Designing a nanobody against alkaline shock protein 23

The surface this nanobody covers on alkaline shock protein 23, from Bacillales, spans two helical stretches and the short strands and loops nearby. All structures and binding effects here are computational predictions, with no experimental measurements behind them.

Target sequence: MVEAIKNNEVEVHKNSLTFDDQVIKKITGIAANDVDGILALEGGFISGLTDKFKSKGDITKGINVEVGEKQVAIDLVATVEYGKSIPAIFEAVVAKIEGAIAQMTGLQVVEVNLNVSDVKTKREFESEIASKAEPVESGRVS

Starting nanobody: QVQLQESGGGLVQAGGSLRLSCAASGNTYSLLFMGWYRQAPGKEREFVAAIKWNGNTFYADSVKGRFTISRDNAKNTVYLQMNSLKPEDTAVYYCASLNAGYWGQGTQVTVSS

Numbering runs sequentially along each chain rather than following an antibody scheme. Every mutation is in the nanobody, and each step is compared with the parent sequence, the best design so far.

1. Problem: W53 in CDR2 grazes target D34, and L98 in CDR3 packs against target L49. Is predicted binding lower or higher after W53R/L98I? Solution: Higher. R53 forms a salt bridge with D34, while I98 keeps the L49 contact. The charge pair is a plausible reason, though neither mutation is tested alone. Both enter the parent sequence.

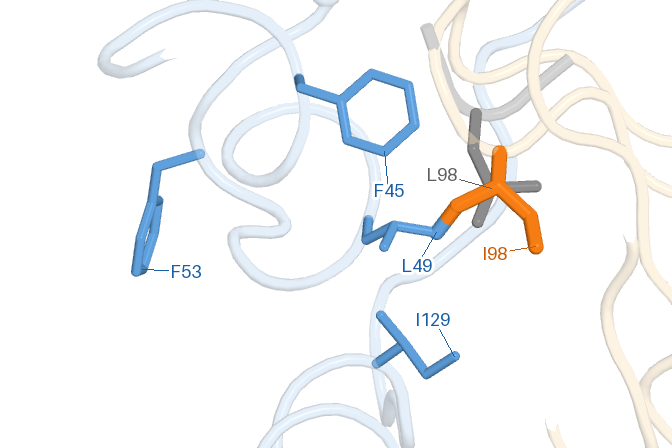
L98I near target F45, L49, F53 and I129, with the old side chain gray, the new one orange and target residues blue. Each close-up shows one of several predicted models, with close polar atoms joined by dashes; the description keeps to bonds found in a majority of the models.

2. Problem: In CDR1, Y29 rests on target I30 and I59, and F33 on target F45, F125 and I129. True or false: Y29K/F33Y is predicted to favor binding. Solution: False; it strongly disfavors it. K29 hardly reaches I30, and Y33 hydrogen-bonds to the target's L39 backbone but loses I129. Added polarity may suit these greasy patches poorly.

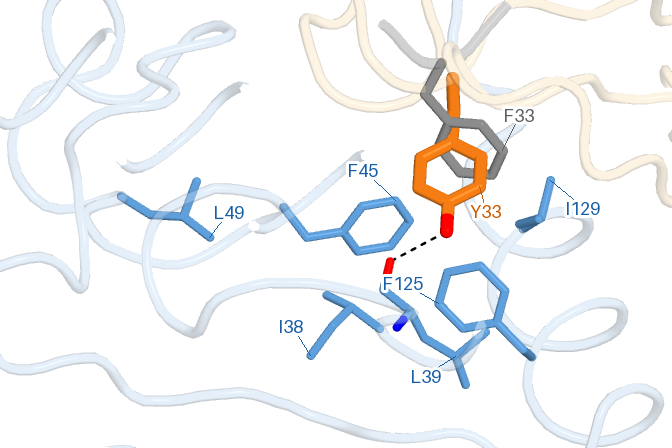
F33Y near target L39, F45, F125 and I129.

3. Problem: K52 in CDR2 hydrogen-bonds to target N33 and the backbone of I38 and L39, while Y102 in CDR3 brushes target K56. Would K52R/Y102L be a predicted gain or loss? Solution: A loss. R52 keeps the bonds to N33 and L39 but drops I38, and L102 finds no lasting contact. Arginine's broader tip may fit less well than lysine's.

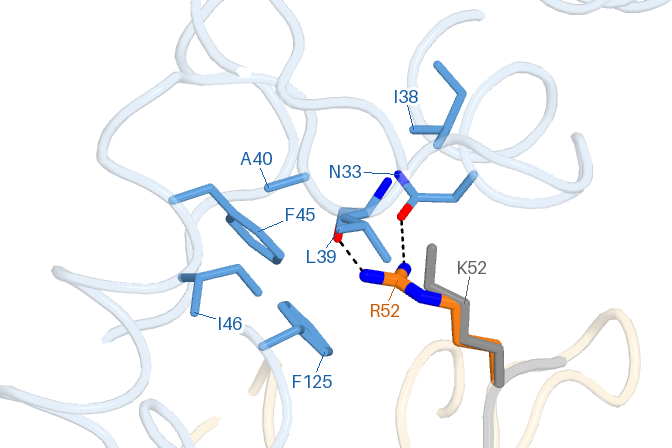
K52R near target N33, I38 and L39.

4. Problem: F58 in CDR2 lies against target L39, K122, F125, E126 and I129, and I98 against target L49. Is modelled binding lower or higher after F58A/I98E? Solution: Much lower. The nanobody shifts, A58 touches only E126, and E98 meets target F45. Removing a ring and placing a charge beside hydrophobic residues could both be costly.

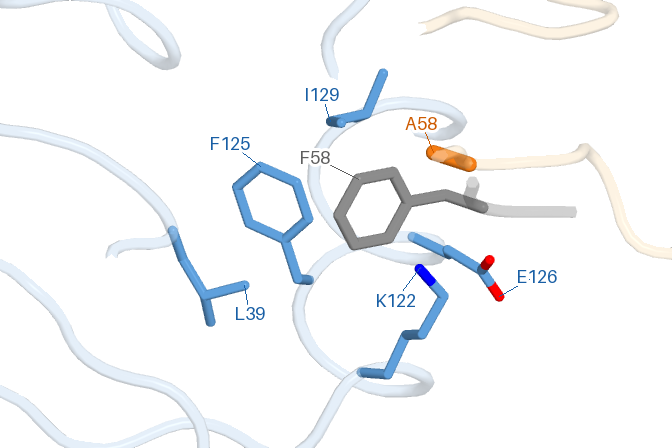
F58A near target L39, K122, F125, E126 and I129.

5. Problem: A50 in CDR2 has no stable target contact, while K52 bonds to target N33, I38 and L39. True or false: A50H/K52V is expected to favor binding. Solution: False; it is far worse. No reliable binding arrangement emerges, so there are no new contacts to interpret. Valine cannot make lysine's hydrogen bonds, and histidine might add crowding.

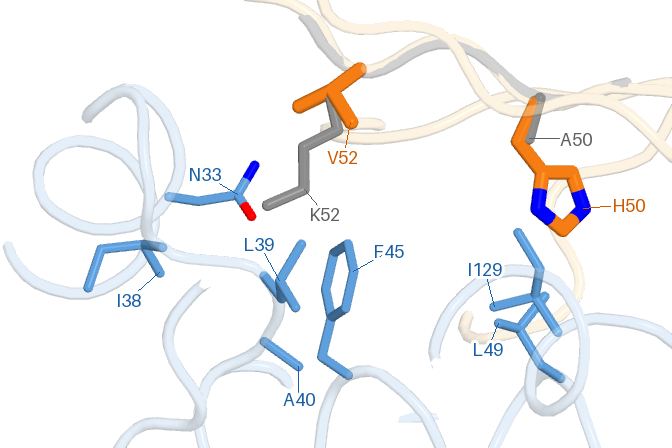
A50H/K52V laid onto the earlier design's pose, near target N33, I38 and L39.

6. Problem: L32 in CDR1 packs against target I30 and I59. Would L32H be a computed gain or loss? Solution: A loss. H32 keeps I59 but trades I30 for target N33. A polar ring is probably a poorer partner for isoleucine than leucine is.

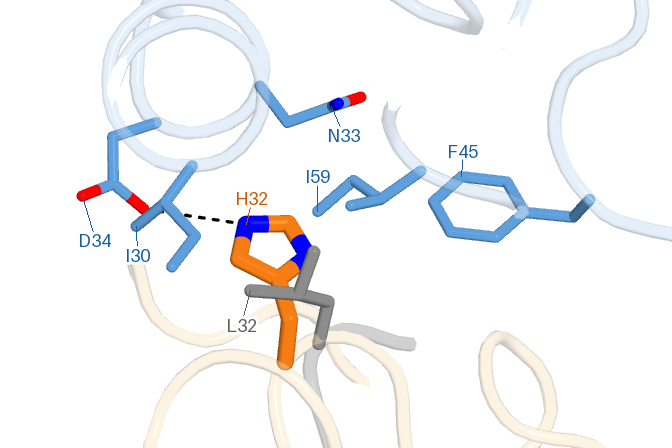
L32H near target I30, N33 and I59.

7. Problem: F58 contacts target L39 and the helix from K122 to I129. Is predicted binding lower or higher after F58P? Solution: Much lower, and the complex cannot be modelled with confidence. Proline removes the aromatic ring and may also distort the backbone where its neighbors T57 and Y59 bond to that helix.

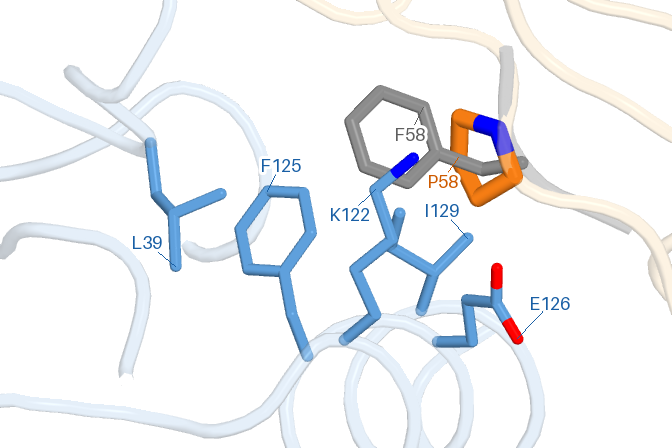
F58P near target L39, K122, F125, E126 and I129.

8. Problem: Y102 only skims target K56. True or false: Y102I is predicted to favor binding. Solution: False; binding is essentially unaffected. I102 has no persistent target contact, suggesting that the tyrosine contributes little here. The parent sequence stays.

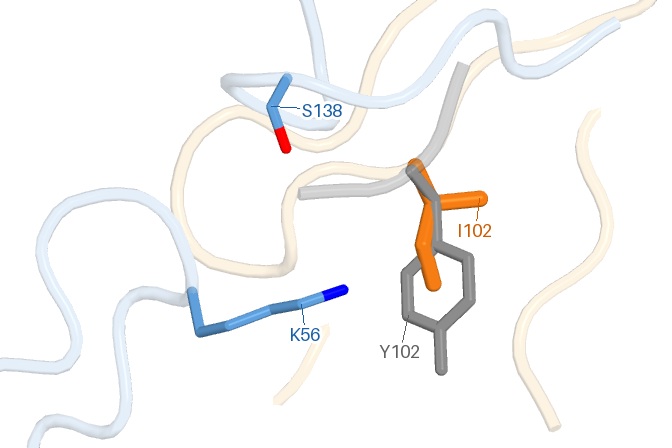
Y102I near target K56 and S138.

9. Problem: The F58 ring reaches from target L39 across K122, F125 and E126 to I129. Would F58L be a modelled gain or loss? Solution: A loss. The nanobody repositions, and L58 holds K122, F125 and E126 but misses L39 and I129. Being hydrophobic is apparently not enough without the ring's breadth.

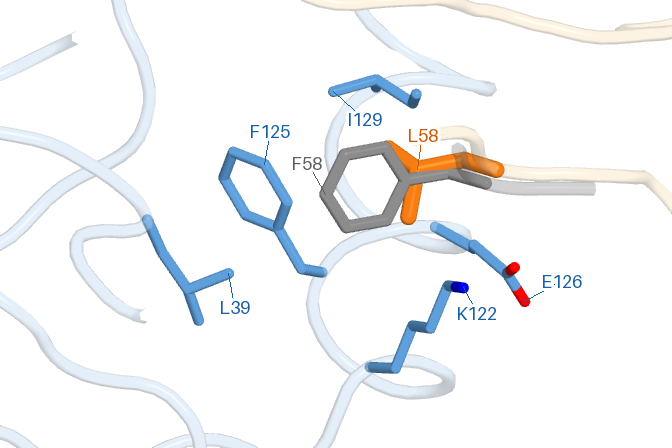
F58L near target L39, K122, F125, E126 and I129.

10. Problem: F58 covers that same target patch, and I98 sits on target L49. Is expected binding lower or higher after F58V/I98L? Solution: Lower. V58 reaches only E126, and L98 leaves L49 to graze target I129. The result fits a need for a large side chain at 58, although either mutation could contribute.

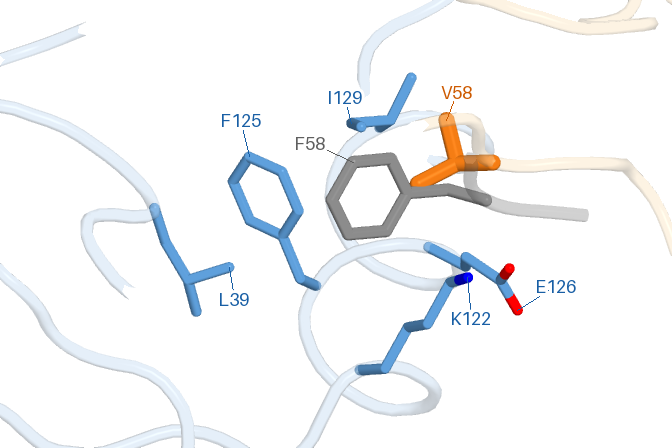
F58V near target L39, K122, F125, E126 and I129.

11. Problem: F58 packs on target L39 and the K122 to I129 helix, while N99 in CDR3 touches target F45. True or false: F58Y/N99F is predicted to favor binding. Solution: True. In a shifted pose, Y58 gives up L39 but keeps its helix contacts. F99 packs against F45 and forms a backbone hydrogen bond with target I46, and nanobody Y29 picks up target G29 and T60. Keeping one ring while adding another beside F45 may explain the improvement, but the credit cannot be divided. Both mutations are carried forward.

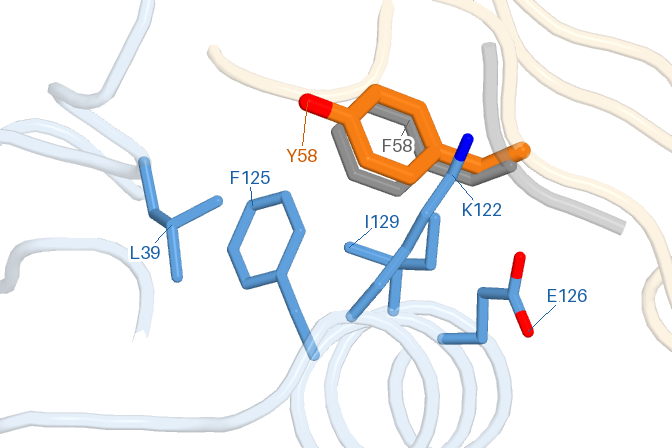
F58Y near target L39, K122, F125, E126 and I129.

12. Problem: F33 now leans on target F125 and I129. Would F33L be a computed gain or loss? Solution: A gain. L33 retains only I129, while nanobody K52 adds a hydrogen bond to the target's N33 backbone. A smaller hydrophobic side chain may let its neighbors settle more closely. F33L joins the parent sequence.

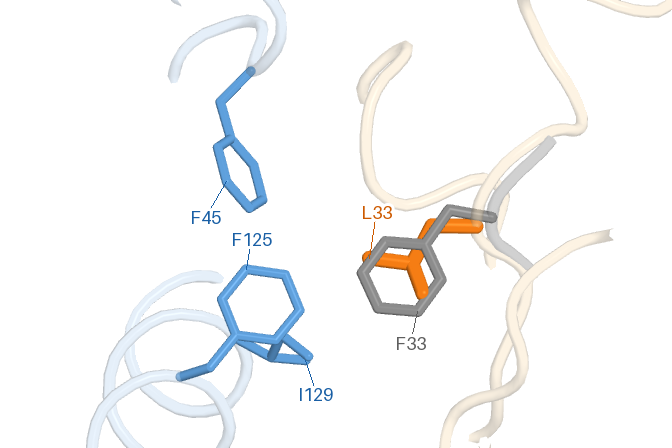
F33L near target F45, F125 and I129.

13. Problem: Y29 packs on target K26, G29, I30, I59 and T60 and hydrogen-bonds to the I59 backbone. Y59 in CDR2 bonds through its own backbone to target E126. Is predicted binding lower or higher after Y29F/Y59S? Solution: Neither; essentially the same. F29 loses K26 and the hydrogen bond but keeps the other packing, and S59 preserves the backbone bond. Neither tyrosine seems essential, and the parent sequence is unchanged.

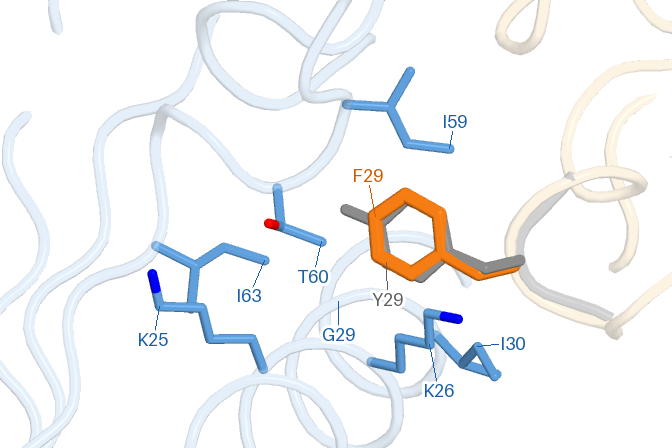
Y29F near target K26, G29, I30, I59 and T60.

14. Problem: K52 hydrogen-bonds to the target backbone at N33, I38 and L39. True or false: K52E is expected to favor binding. Solution: False; it strongly disfavors it. E52 merely brushes target I38 and F125, the nanobody moves, and its Y29 slides off target K26, G29 and I30. Lysine can donate hydrogen bonds to backbone carbonyls, whereas glutamate's carboxylate cannot and is probably repelled.

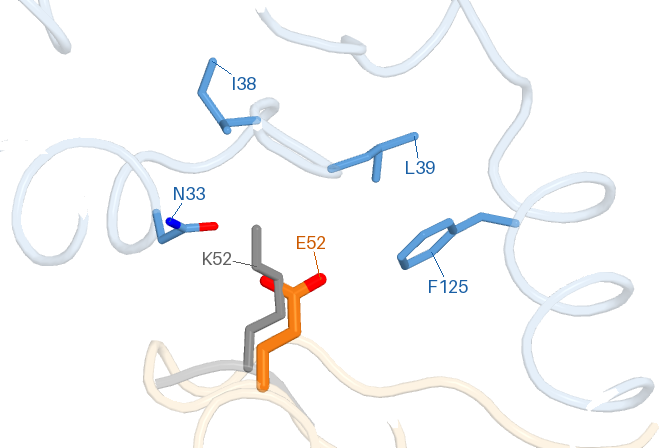
K52E near target N33, I38, L39 and F125.

15. Problem: K52 holds those same backbone bonds, and A96 in CDR3 lightly touches target L49. Would K52I/A96I be a predicted gain or loss? Solution: A large loss. I52 packs on target F125, I96 finds no steady partner, and Y29 is displaced as with K52E. Hydrophobic contact seems no substitute for lysine's bonds, though A96I may add to the cost.

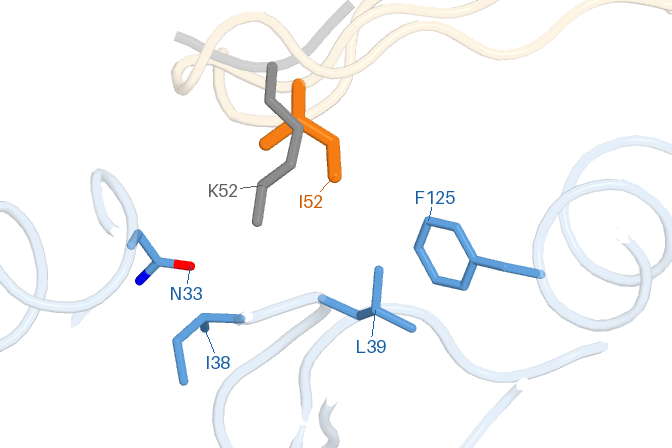
K52I near target N33, I38, L39 and F125.

16. Problem: Y29 covers target K26, G29, I30, I59 and T60 and bonds to the I59 backbone. Is modelled binding lower or higher after Y29L? Solution: Neither; about the same. L29 gives up T60 and the hydrogen bond but keeps the rest, so nonpolar packing appears sufficient. The parent sequence retains tyrosine.

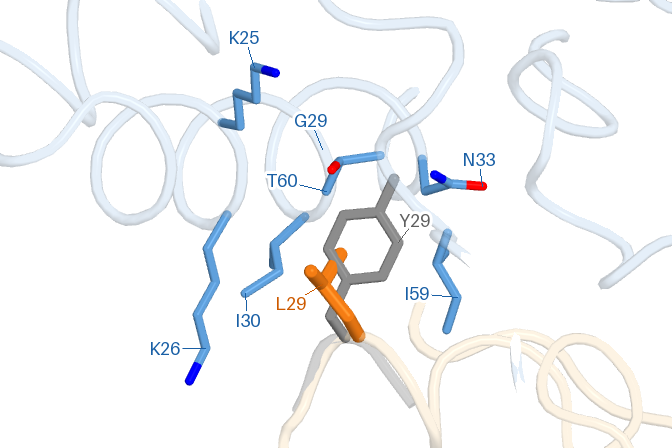
Y29L near target K26, G29, I30, I59 and T60.

17. Problem: R53 forms a salt bridge with target D34, and G101 in CDR3 skims target I46, G48, L49 and T50. True or false: R53Y/G101L is predicted to favor binding. Solution: False; it disfavors it. Y53 makes no lasting contact, while L101 packs on target I46 and K132. The lost salt bridge is a likely cost, though replacing a flexible glycine could also matter.

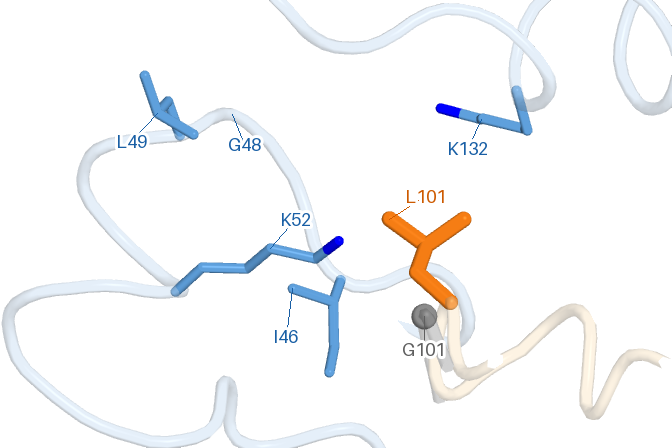
G101L near target I46, G48, L49 and K132.

18. Problem: A96 grazes target L49, and I98 now packs on target I129. Would A96P/I98L be a computed gain or loss? Solution: A large loss. P96 has no stable contact, L98 trades I129 for a faint touch on L49, and nanobody Y29 loses target G29, T60 and its bond to I59. Proline may distort the base of CDR3, but its effect is not isolated.

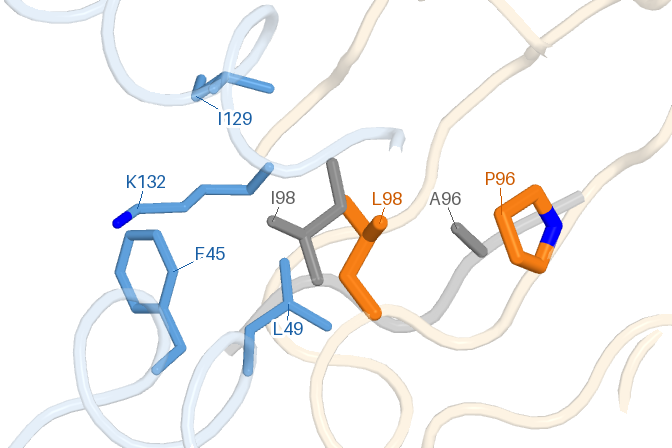
A96P/I98L near target F45, L49, I129 and K132.

The best design is the one from step 12, carrying F33L/W53R/F58Y/L98I/N99F. It is predicted to bind far better than the starting nanobody, with a confidently modelled interface.

Final nanobody: QVQLQESGGGLVQAGGSLRLSCAASGNTYSLLLMGWYRQAPGKEREFVAAIKRNGNTYYADSVKGRFTISRDNAKNTVYLQMNSLKPEDTAVYYCASIFAGYWGQGTQVTVSS

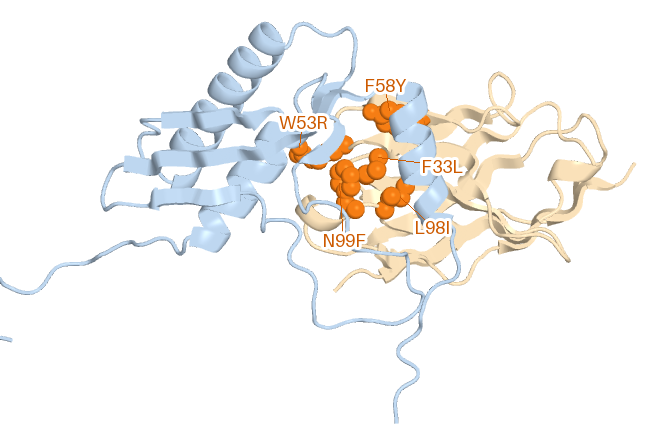
The final complex, with the target pale blue, the nanobody pale orange and side chains that differ from the start as orange spheres.

What does this target want? The predictions favor lysine at nanobody position 52, bonding to the target backbone at N33, I38 and L39, and an aromatic ring at 58, lying along the K122 to I129 helix. They favor leucine over phenylalanine at 33, near target I129, and over histidine at 32, near target I30. Arginine at 53 facing target D34, isoleucine at 98 against target I129 and phenylalanine at 99 against target F45 also belong to the best design, although each arrives with another mutation. Position 29 accepts tyrosine, phenylalanine or leucine, and 59 and 102 show some tolerance.

The predictions argue against replacing K52 or shrinking the ring at 58. With less certainty, since these come from paired mutations, they also discourage charges at 29 and 98 and proline or added bulk at 96.